The target is an FeS cluster biogenesis domain-containing protein from Bacillales, and the sequence used here may be a single domain of it.

Target sequence: MSITLAIEPAFSIAYQRYAGFVPGDTLRLYVRTSGPGTGGMFYAIEKDEALTDDAVFEVEGLRFVIRPTDFWYFDGGQLSYNPLYGEYGFHFTNPRLDGN

The starting design is an 82-residue minibinder: MSAREEVIEMLRRMAKANPALKGAADEFIAEAKGRTDLSKSFSVYRTVRDDENGLPFHIEVEYRADANGKGRWRLINLHPPQ

Modelled complex:
């Protein structure tokens, strides 16, 4: 593991509950510079395979992988889940990216 | 299993797991099954919003063509706000 990233157990469990991922799945986390109709940076997640140089996090049966080209976004961050919002409760914060 | 069939399976899992996403997932399945021209890349987006708070859940199905006819199909979950 080559970066510091906190992935809450509840984050993984909620993806299994709401997005249909199951134990044993490998999920790639990466950054997108745009989503539907907006600018800015989003994290994206999709089923993919682990590659040799990936950072790997195994949390509650899911394997999260991040390619080295995306380390800058995730290093120092936290992936969390707020149960108040159901399937909309996924959240990412990174104090290192807030700027000055 | 082909990359297309993998995306369809993931969409079926999503629809089963989450009734709020079922309509979007079924539409994406129909689009993936009905697409016959694989020489060009495409993306299809759908946003499902929480009625109480307006928070979005974005889903994208992407196909990226390559020169060898072995294009890649992807199901992407996008999660704003960040």
């Amino acid at each position: 593991m080559s970066i510091t990233l906190a992935i809450e157990p509840a984050f993984s469990i909620a993806y299994q509950r709401y997005a249909g991922f199951v134990p044993g799945d490998t999920l790639r986390l990466y950054v997108r510079t745009s989503g539907p109709g907006t600018g800015g940076m989003f994290y994206a997640i999709e089923k993919d395979e682990a590659l040799t140089d990936d950072a790997v996090f195994e949390v509650e049966g899911l394997r999260f992988v991040i390619r080295p080209t995306d380390f800058w976004y995730f290093d120092g961050g936290q992936l969390s889940y707020n149960p108040l919002y159901g399937e909309y409760g996924f959240h990412f914060t990174n104090p290192r990216l807030d700027g000055n | 299993m082909s990359a297309r069939e993998e995306v369809i399976e993931m969409l079926r899992r999503m629809a089963k797991a989450n009734p709020a996403l079922k309509g979007a997932a079924d539409e994406f399945i129909a689009e993936a099954k009905g697409r016959t021209d694989l020489s060009k890349s495409f993306s299809v987006y759908r946003t499902v919003r929480d009625d109480e708070n307006g928070l979005p859940f974005h889903i994208e199905v992407e196909y990226r063509a390559d020169a060898n006819g072995k294009g890649r199909w992807r199901l992407i979950n996008l999660h704003p706000p960040q």

The target's site combines a strand carrying Tyr43 and Ile45, a helix carrying Tyr15 and Tyr18, and the stretch around Tyr88 and Phe90, along with charged residues such as Arg32, Glu46 and Lys47. The binder's third strand pairs with the Tyr43 strand, backbone to backbone.

All structures and binding effects here are computed, and none has been measured. Each mutant is built from the running best, initially the starting design, and compared with it.

What does p.Ala17Tyr + p.Gln82Met do?

Result: It ranks far lower. Binder Ala17, in the first helix, only grazes target Arg17 and Gly20, and the terminal Gln82 only grazes target Phe92. The mutant cannot be placed reliably on the target, and such faint contacts do not explain why.

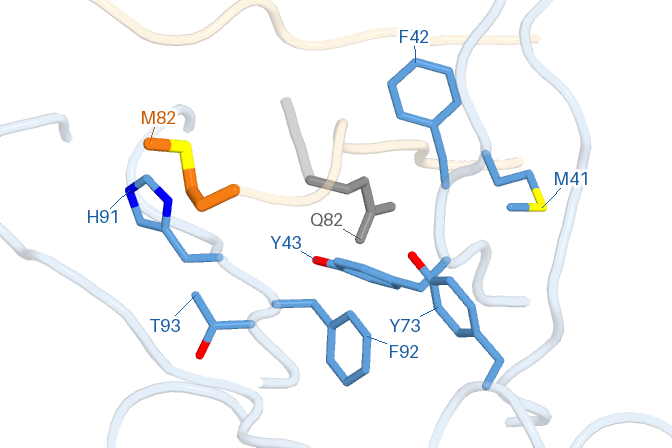
The p.Gln82Met replacement near target His91 and Phe92, with the old side chain gray, the new one orange and target residues blue. In every panel, a dashed line is a polar contact in that particular model; the text goes by what most predictions agree on, which may be fewer bonds.

How does p.Asn18His + p.Arg74Trp + p.Asn77Leu fare?

Result: The predicted effect is strongly negative. Originally, the binder's loop residue Asn18 hydrogen-bonds to the backbone of target Tyr18. On the binder's third strand, Arg74 forms a salt bridge with target Glu46, and Asn77 pairs with target Ile45. Losing that charge pair may contribute, but the new pose is too uncertain to tell.

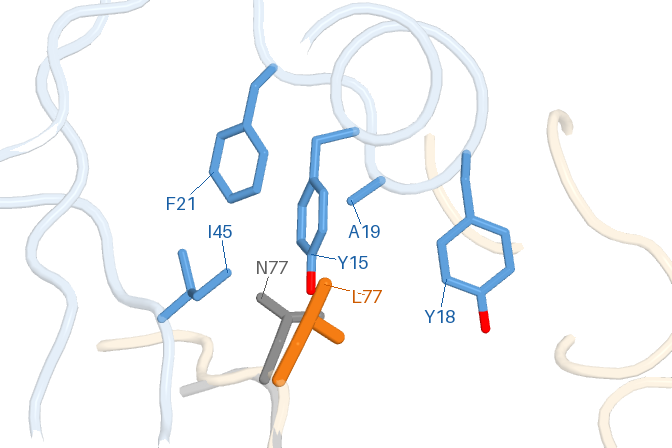
The p.Asn77Leu replacement with target Tyr15, Ala19, Phe21 and Ile45.

What about p.Phe57Ile + p.Leu75Met + p.Pro80Ile?

Result: It scores below the start. Binder Phe57, on the second strand, rests against target Glu87, Tyr88 and Phe90, while Pro80 meets target Phe42 and Leu75 makes little contact. No dependable pose emerges, so lost aromatic packing is only a possible cause.

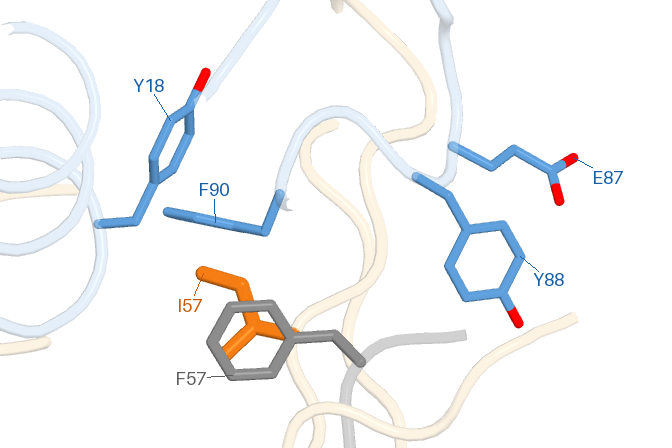
The p.Phe57Ile replacement with target Tyr18, Glu87, Tyr88 and Phe90.

Where does p.His58Ile + p.Gln82Trp land?

Result: It is predicted to bind much worse. The replacements remove a second-strand histidine that lies against target Pro36 and add a bulky ring at the binder's end. Where either new side chain settles is unclear.

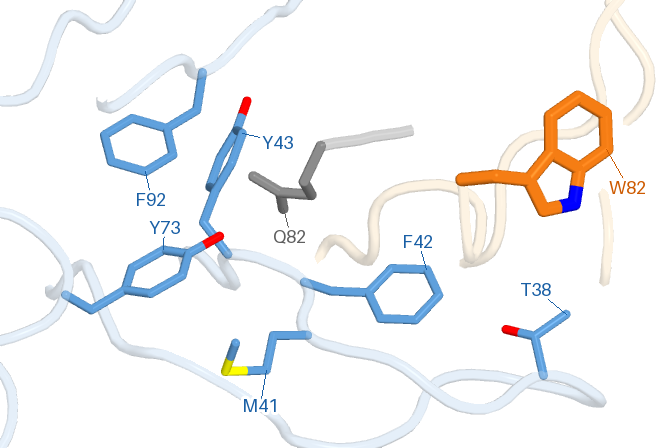
The p.Gln82Trp replacement, overlaid on the earlier pose, with target Met41, Phe42 and Phe92.

What follows from p.Glu6Phe + p.Met10Gly + p.Ile76Trp?

Result: The combination is computed to be highly unfavorable. Binder Glu6 has no lasting contact, but Met10 touches target Phe21 and Ile76 touches target Glu46. Glycine could weaken the first helix and tryptophan could crowd the strand, though there is no trustworthy pose to check.

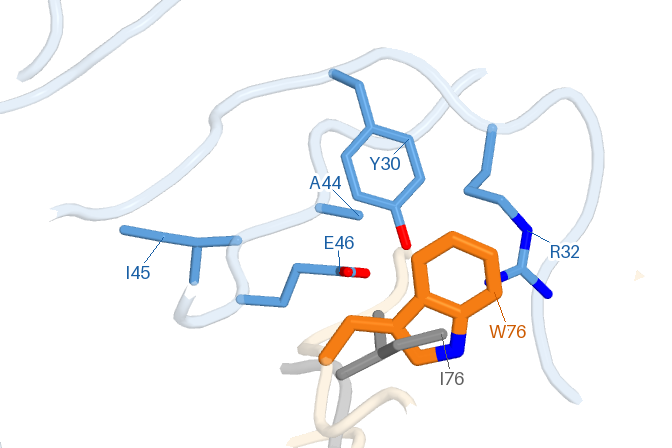
The p.Ile76Trp replacement, overlaid on the earlier pose, with target Tyr30, Arg32 and Glu46.

How does p.Arg49Lys + p.Ile76Arg + p.His79Ile compare?

Result: It scores far below the start. Binder Arg49 hydrogen-bonds through its backbone to target Tyr88, Ile76 lies on target Glu46, and His79 nestles among target Tyr15, Tyr43 and Phe90. Isoleucine cannot reproduce the histidine's hydrogen bond to Tyr15, but with the pose unresolved, no single replacement can be blamed.

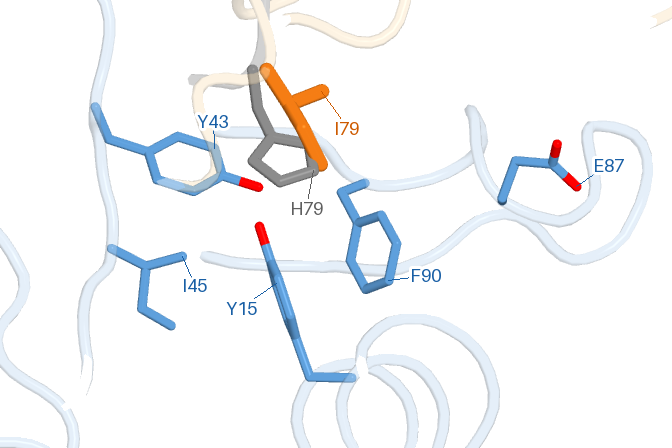
The p.His79Ile replacement with target Tyr15, Tyr43 and Phe90.

What happens with p.Arg13Tyr + p.Leu75Trp + p.Gln82Trp?

Result: This mutant ranks much lower. Binder Arg13, in the first helix, forms a salt bridge with target Asp25 that tyrosine cannot keep. The tryptophans go where there was little contact, and no convincing bound arrangement appears.

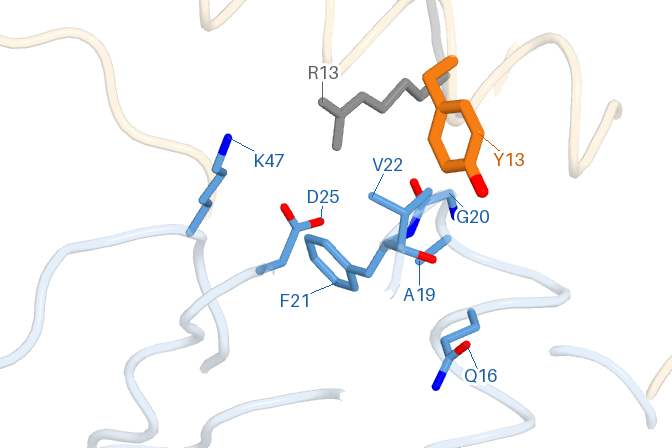
The p.Arg13Tyr replacement, overlaid on the earlier pose, with target Val22, Asp25 and Lys47.

What does p.Glu60Asp do on its own?

Result: Its predicted effect is large and negative. Binder Glu60 reaches from the second strand to form a salt bridge with target Arg32. Aspartate keeps the charge but is one carbon shorter, so reach probably matters, although the mutant's placement is uncertain.

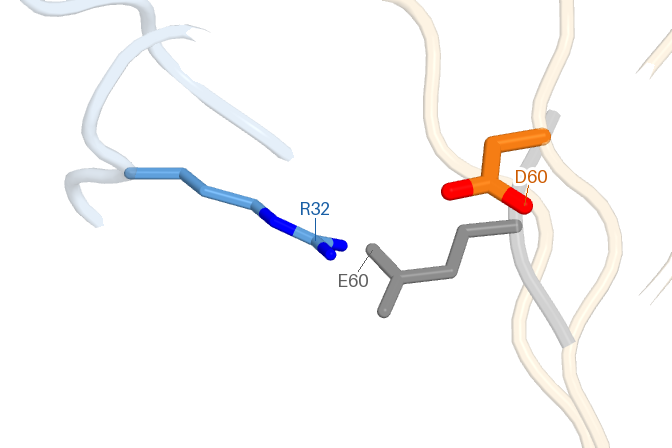
The p.Glu60Asp replacement with target Arg32.

How about p.Tyr45Lys + p.Leu78Phe?

Result: It is predicted to bind worse. Binder Tyr45, on the first strand, leans on target Pro36, and Leu78, on the third, lies against target Arg32 and Ala44. A rigid ring may fit there less well than leucine, but the modelled complex is too doubtful to show it.

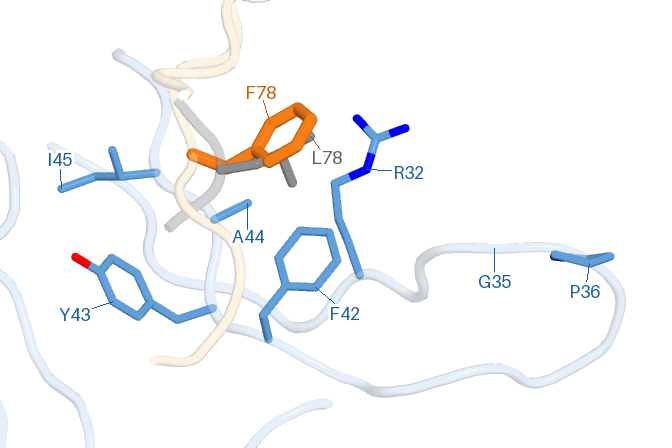
The p.Leu78Phe replacement with target Arg32, Phe42 and Ala44.

What comes of p.Met10Asp + p.Asn77Phe?

Result: It ranks far higher and becomes the running best. Binder position 10 trades contact with target Phe21 for a salt bridge to target Lys47. Binder Phe77 keeps the backbone pairing with target Ile45 and sets its ring against target Tyr15, Ala19 and Phe21, a largely nonpolar patch that should suit it better than asparagine. Either replacement, or both, could drive the gain. Elsewhere, binder Pro81 picks up target Gly40, while some packing on target Tyr85 and Tyr88 disappears.

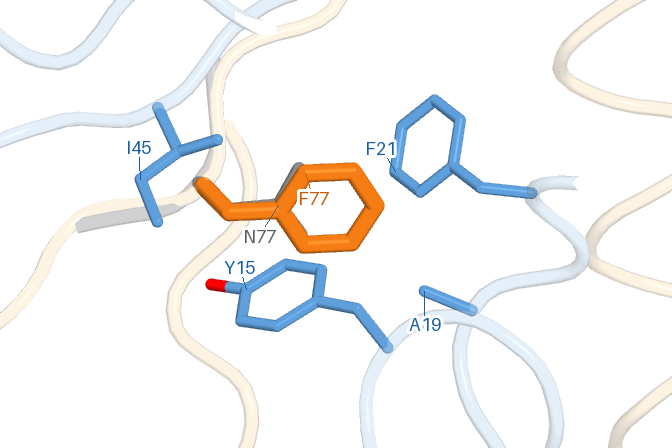
The p.Asn77Phe replacement with target Tyr15, Ala19, Phe21 and Ile45.

Where does p.Asn18Ile + p.Gln82Val rank?

Result: It scores far below the running best. Binder Ile18 still touches target Tyr18 but loses the hydrogen bond to its backbone. Binder Gln82 now bonds to the backbone of target Phe90, whereas valine merely brushes target His91. Salt bridges to target Asp25 and Asp48 also vanish, so lost polar contacts are a plausible cause.

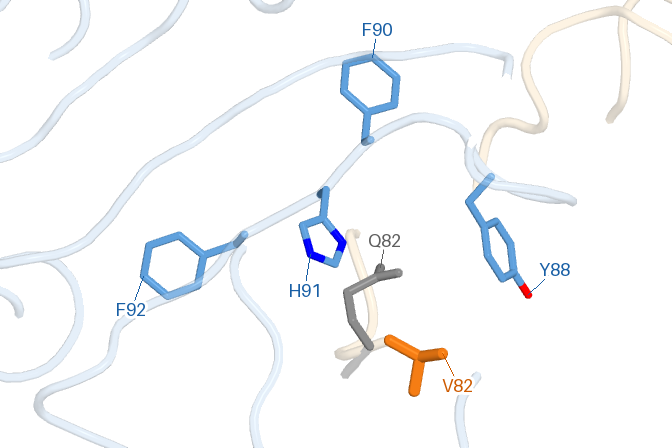
The p.Gln82Val replacement with target Tyr88, Phe90 and His91.

What is the effect of p.Met14Val + p.Asn18Phe?

Result: The pair is computed to be very unfavorable. In the binder's first helix, the shorter Val14 scarcely reaches target Ala19, where methionine packed. Binder Phe18 touches target Tyr18 without the hydrogen bond, and the same salt bridges drop out.

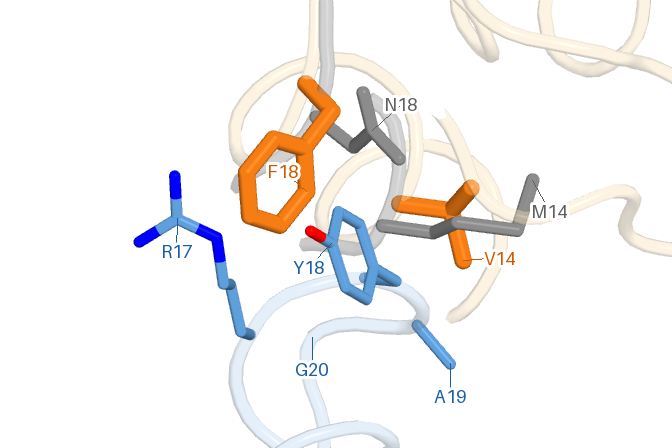
The p.Met14Val + p.Asn18Phe replacements with target Tyr18 and Ala19.

And p.Asn18Tyr alone?

Result: It ranks lower. The binder's new tyrosine contacts target Tyr18, Glu87 and Tyr88 and hydrogen-bonds to Glu87, but the bond to the backbone of target Tyr18 is gone. Asparagine's small, well-placed amide seems to be worth more than the broader contact.

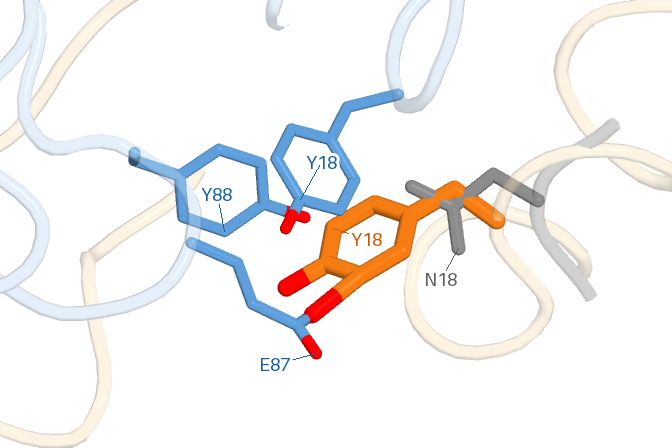
The p.Asn18Tyr replacement with target Tyr18, Glu87 and Tyr88.

How does p.Ala32Val + p.Pro56Ile + p.Phe57Trp fare?

Result: The predicted effect is positive, and all three replacements are carried forward. Binder Phe57 by now rests only on target Tyr18, while the larger tryptophan also reaches target Ala19 and Phe90. Binder position 56 shifts from target Tyr88 to Glu87, and removing proline frees a backbone NH for strand pairing. Both changes could help. Binder Val32, in the second helix, makes no persistent contact.

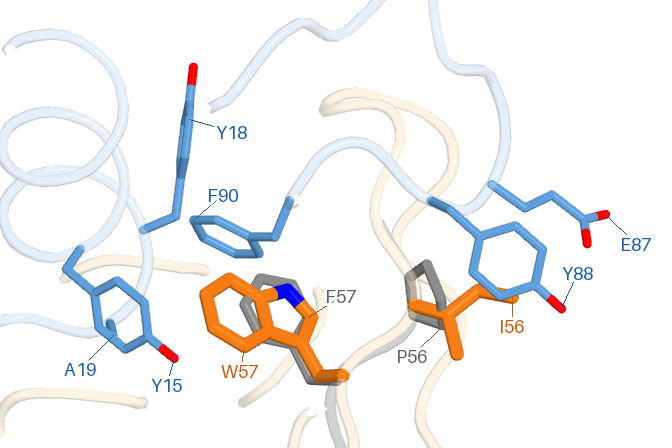
The p.Pro56Ile + p.Phe57Trp replacements with target Tyr18, Ala19, Glu87 and Phe90.

What does p.Met1His do?

Result: It scores above the running best and takes its place. Binder Met1 has no stable contact, and histidine only skims target Lys47 and Asp48. Binder Gln82 also loses a hydrogen bond to target His91. These contacts do not explain the gain.

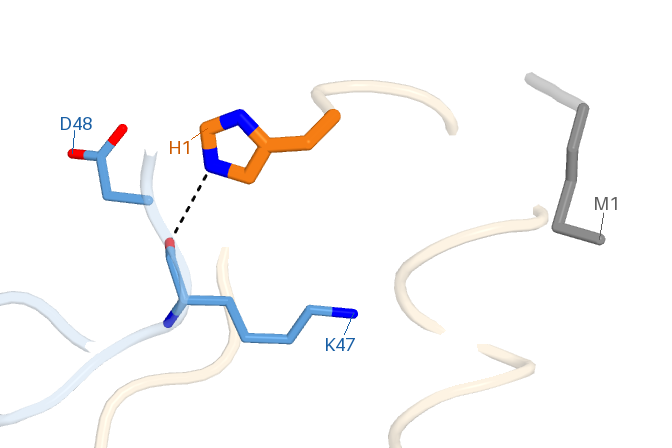
The p.Met1His replacement with target Lys47 and Asp48, the old binder overlaid on the new pose.

What happens with p.His79Asn?

Result: Predicted binding is essentially unchanged, and histidine stays. Binder Asn79 keeps backbone pairing and packing with target Tyr43. It gives up side-chain hydrogen bonds to target Tyr15 and Tyr43 and packing on Tyr15, Ile45 and Phe90. Those side-chain contacts appear to matter less than their extent suggests.

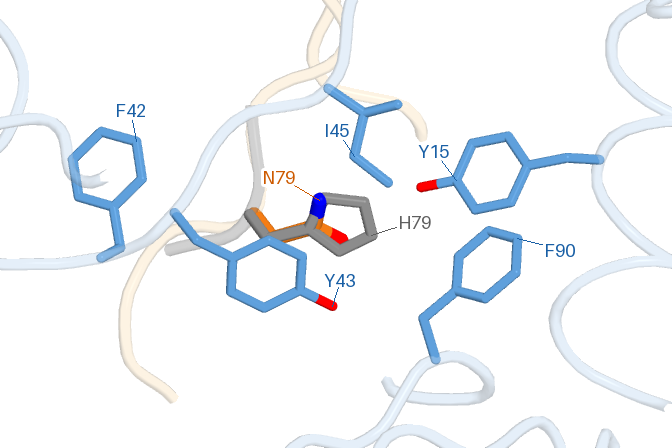
The p.His79Asn replacement with target Tyr15, Tyr43, Ile45 and Phe90.

How does p.Asp10Phe + p.Leu75Phe + p.Phe77Ile compare?

Result: It is predicted to bind worse. Binder Phe10 touches target Phe21 at the cost of the salt bridge to target Lys47, and Phe75 remains marginal. Binder Ile77 keeps the strand pairing but misses target Ala19. Contacts around binder Gly54 also shift, so the cause may be shared.

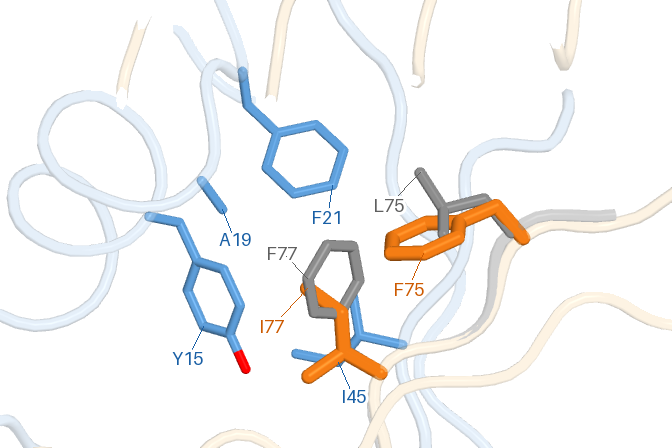
The p.Leu75Phe + p.Phe77Ile replacements with target Tyr15, Ala19, Phe21 and Ile45.

What about p.Trp57Tyr + p.Phe77Val?

Result: The predicted effect is negative. Binder Tyr57 retains only target Tyr18, losing Tyr15, Ala19 and Phe90. Binder Val77 keeps its backbone bond and target Tyr15 but loses Ala19 and Phe21. The smaller side chains probably leave this surface underfilled.

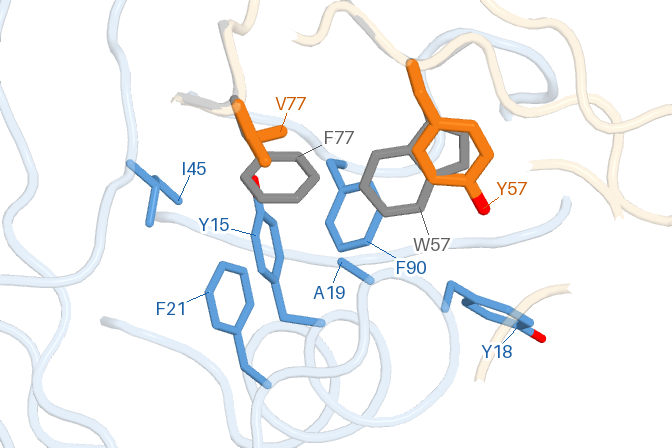
The p.Trp57Tyr + p.Phe77Val replacements with target Tyr15, Tyr18, Ala19, Phe21 and Phe90.

Where does p.Phe77Val + p.His79Ile land?

Result: It ranks lower than the running best. Both binder positions keep their backbone pairing, but Val77 loses target Tyr15, Ala19 and Phe21, and Ile79 packs only against target Tyr43 and Ile45. Since position 79 tolerates asparagine, the missing phenylalanine is the likelier cause, though neither replacement is tested alone.

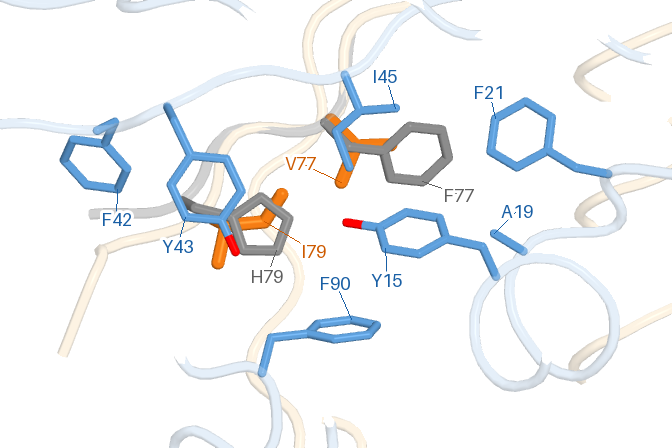
The p.Phe77Val + p.His79Ile replacements with target Tyr15, Phe21, Tyr43 and Ile45.

The best design overall carries p.Met1His + p.Met10Asp + p.Ala32Val + p.Pro56Ile + p.Phe57Trp + p.Asn77Phe. It ranks far higher than the start, and its interface is predicted with confidence.

Final sequence: HSAREEVIEDLRRMAKANPALKGAADEFIAEVKGRTDLSKSFSVYRTVRDDENGLIWHIEVEYRADANGKGRWRLIFLHPPQ

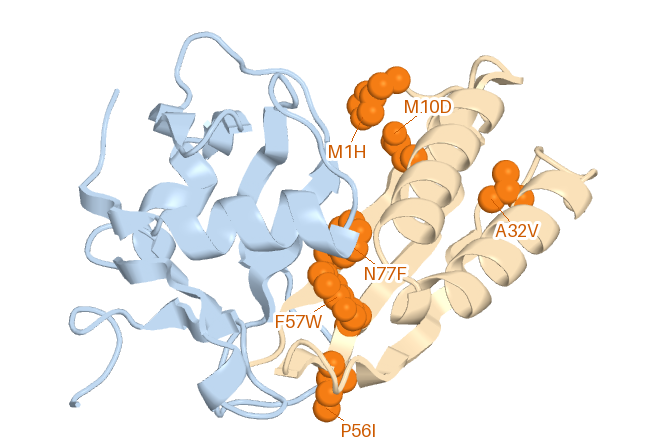
The whole final complex, with the target pale blue, the binder pale orange and side chains that differ from the start as orange spheres.

Against this target, the predictions favor a binder that pairs backbones on both sides of an aromatic patch: binder positions 77 and 79 with target Ile45 and Tyr43, and binder positions 54 and 56 with target Gly89 and Glu87. Between them they favor large rings, binder Phe77 and Trp57, covering target Tyr15, Tyr18, Ala19, Phe21 and Phe90, although each ring arrived with other replacements. Binder Met14 adds a long nonpolar contact with target Ala19.

Around that core, the favored design matches charges, with binder Asp10 facing target Lys47, binder Glu60 facing target Arg32 and binder Arg74 facing target Glu46. It also keeps the binder amides Asn18 and Gln82 bonded to the target's backbone, while position 79 accepts histidine or asparagine. The predictions argue against shortening binder Glu60 or putting a ring or nonpolar side chain at position 18. On the less direct evidence of combined replacements, they also discourage shrinking binder positions 14, 57 and 77, adding bulk at 75 and 76, and making position 82 nonpolar.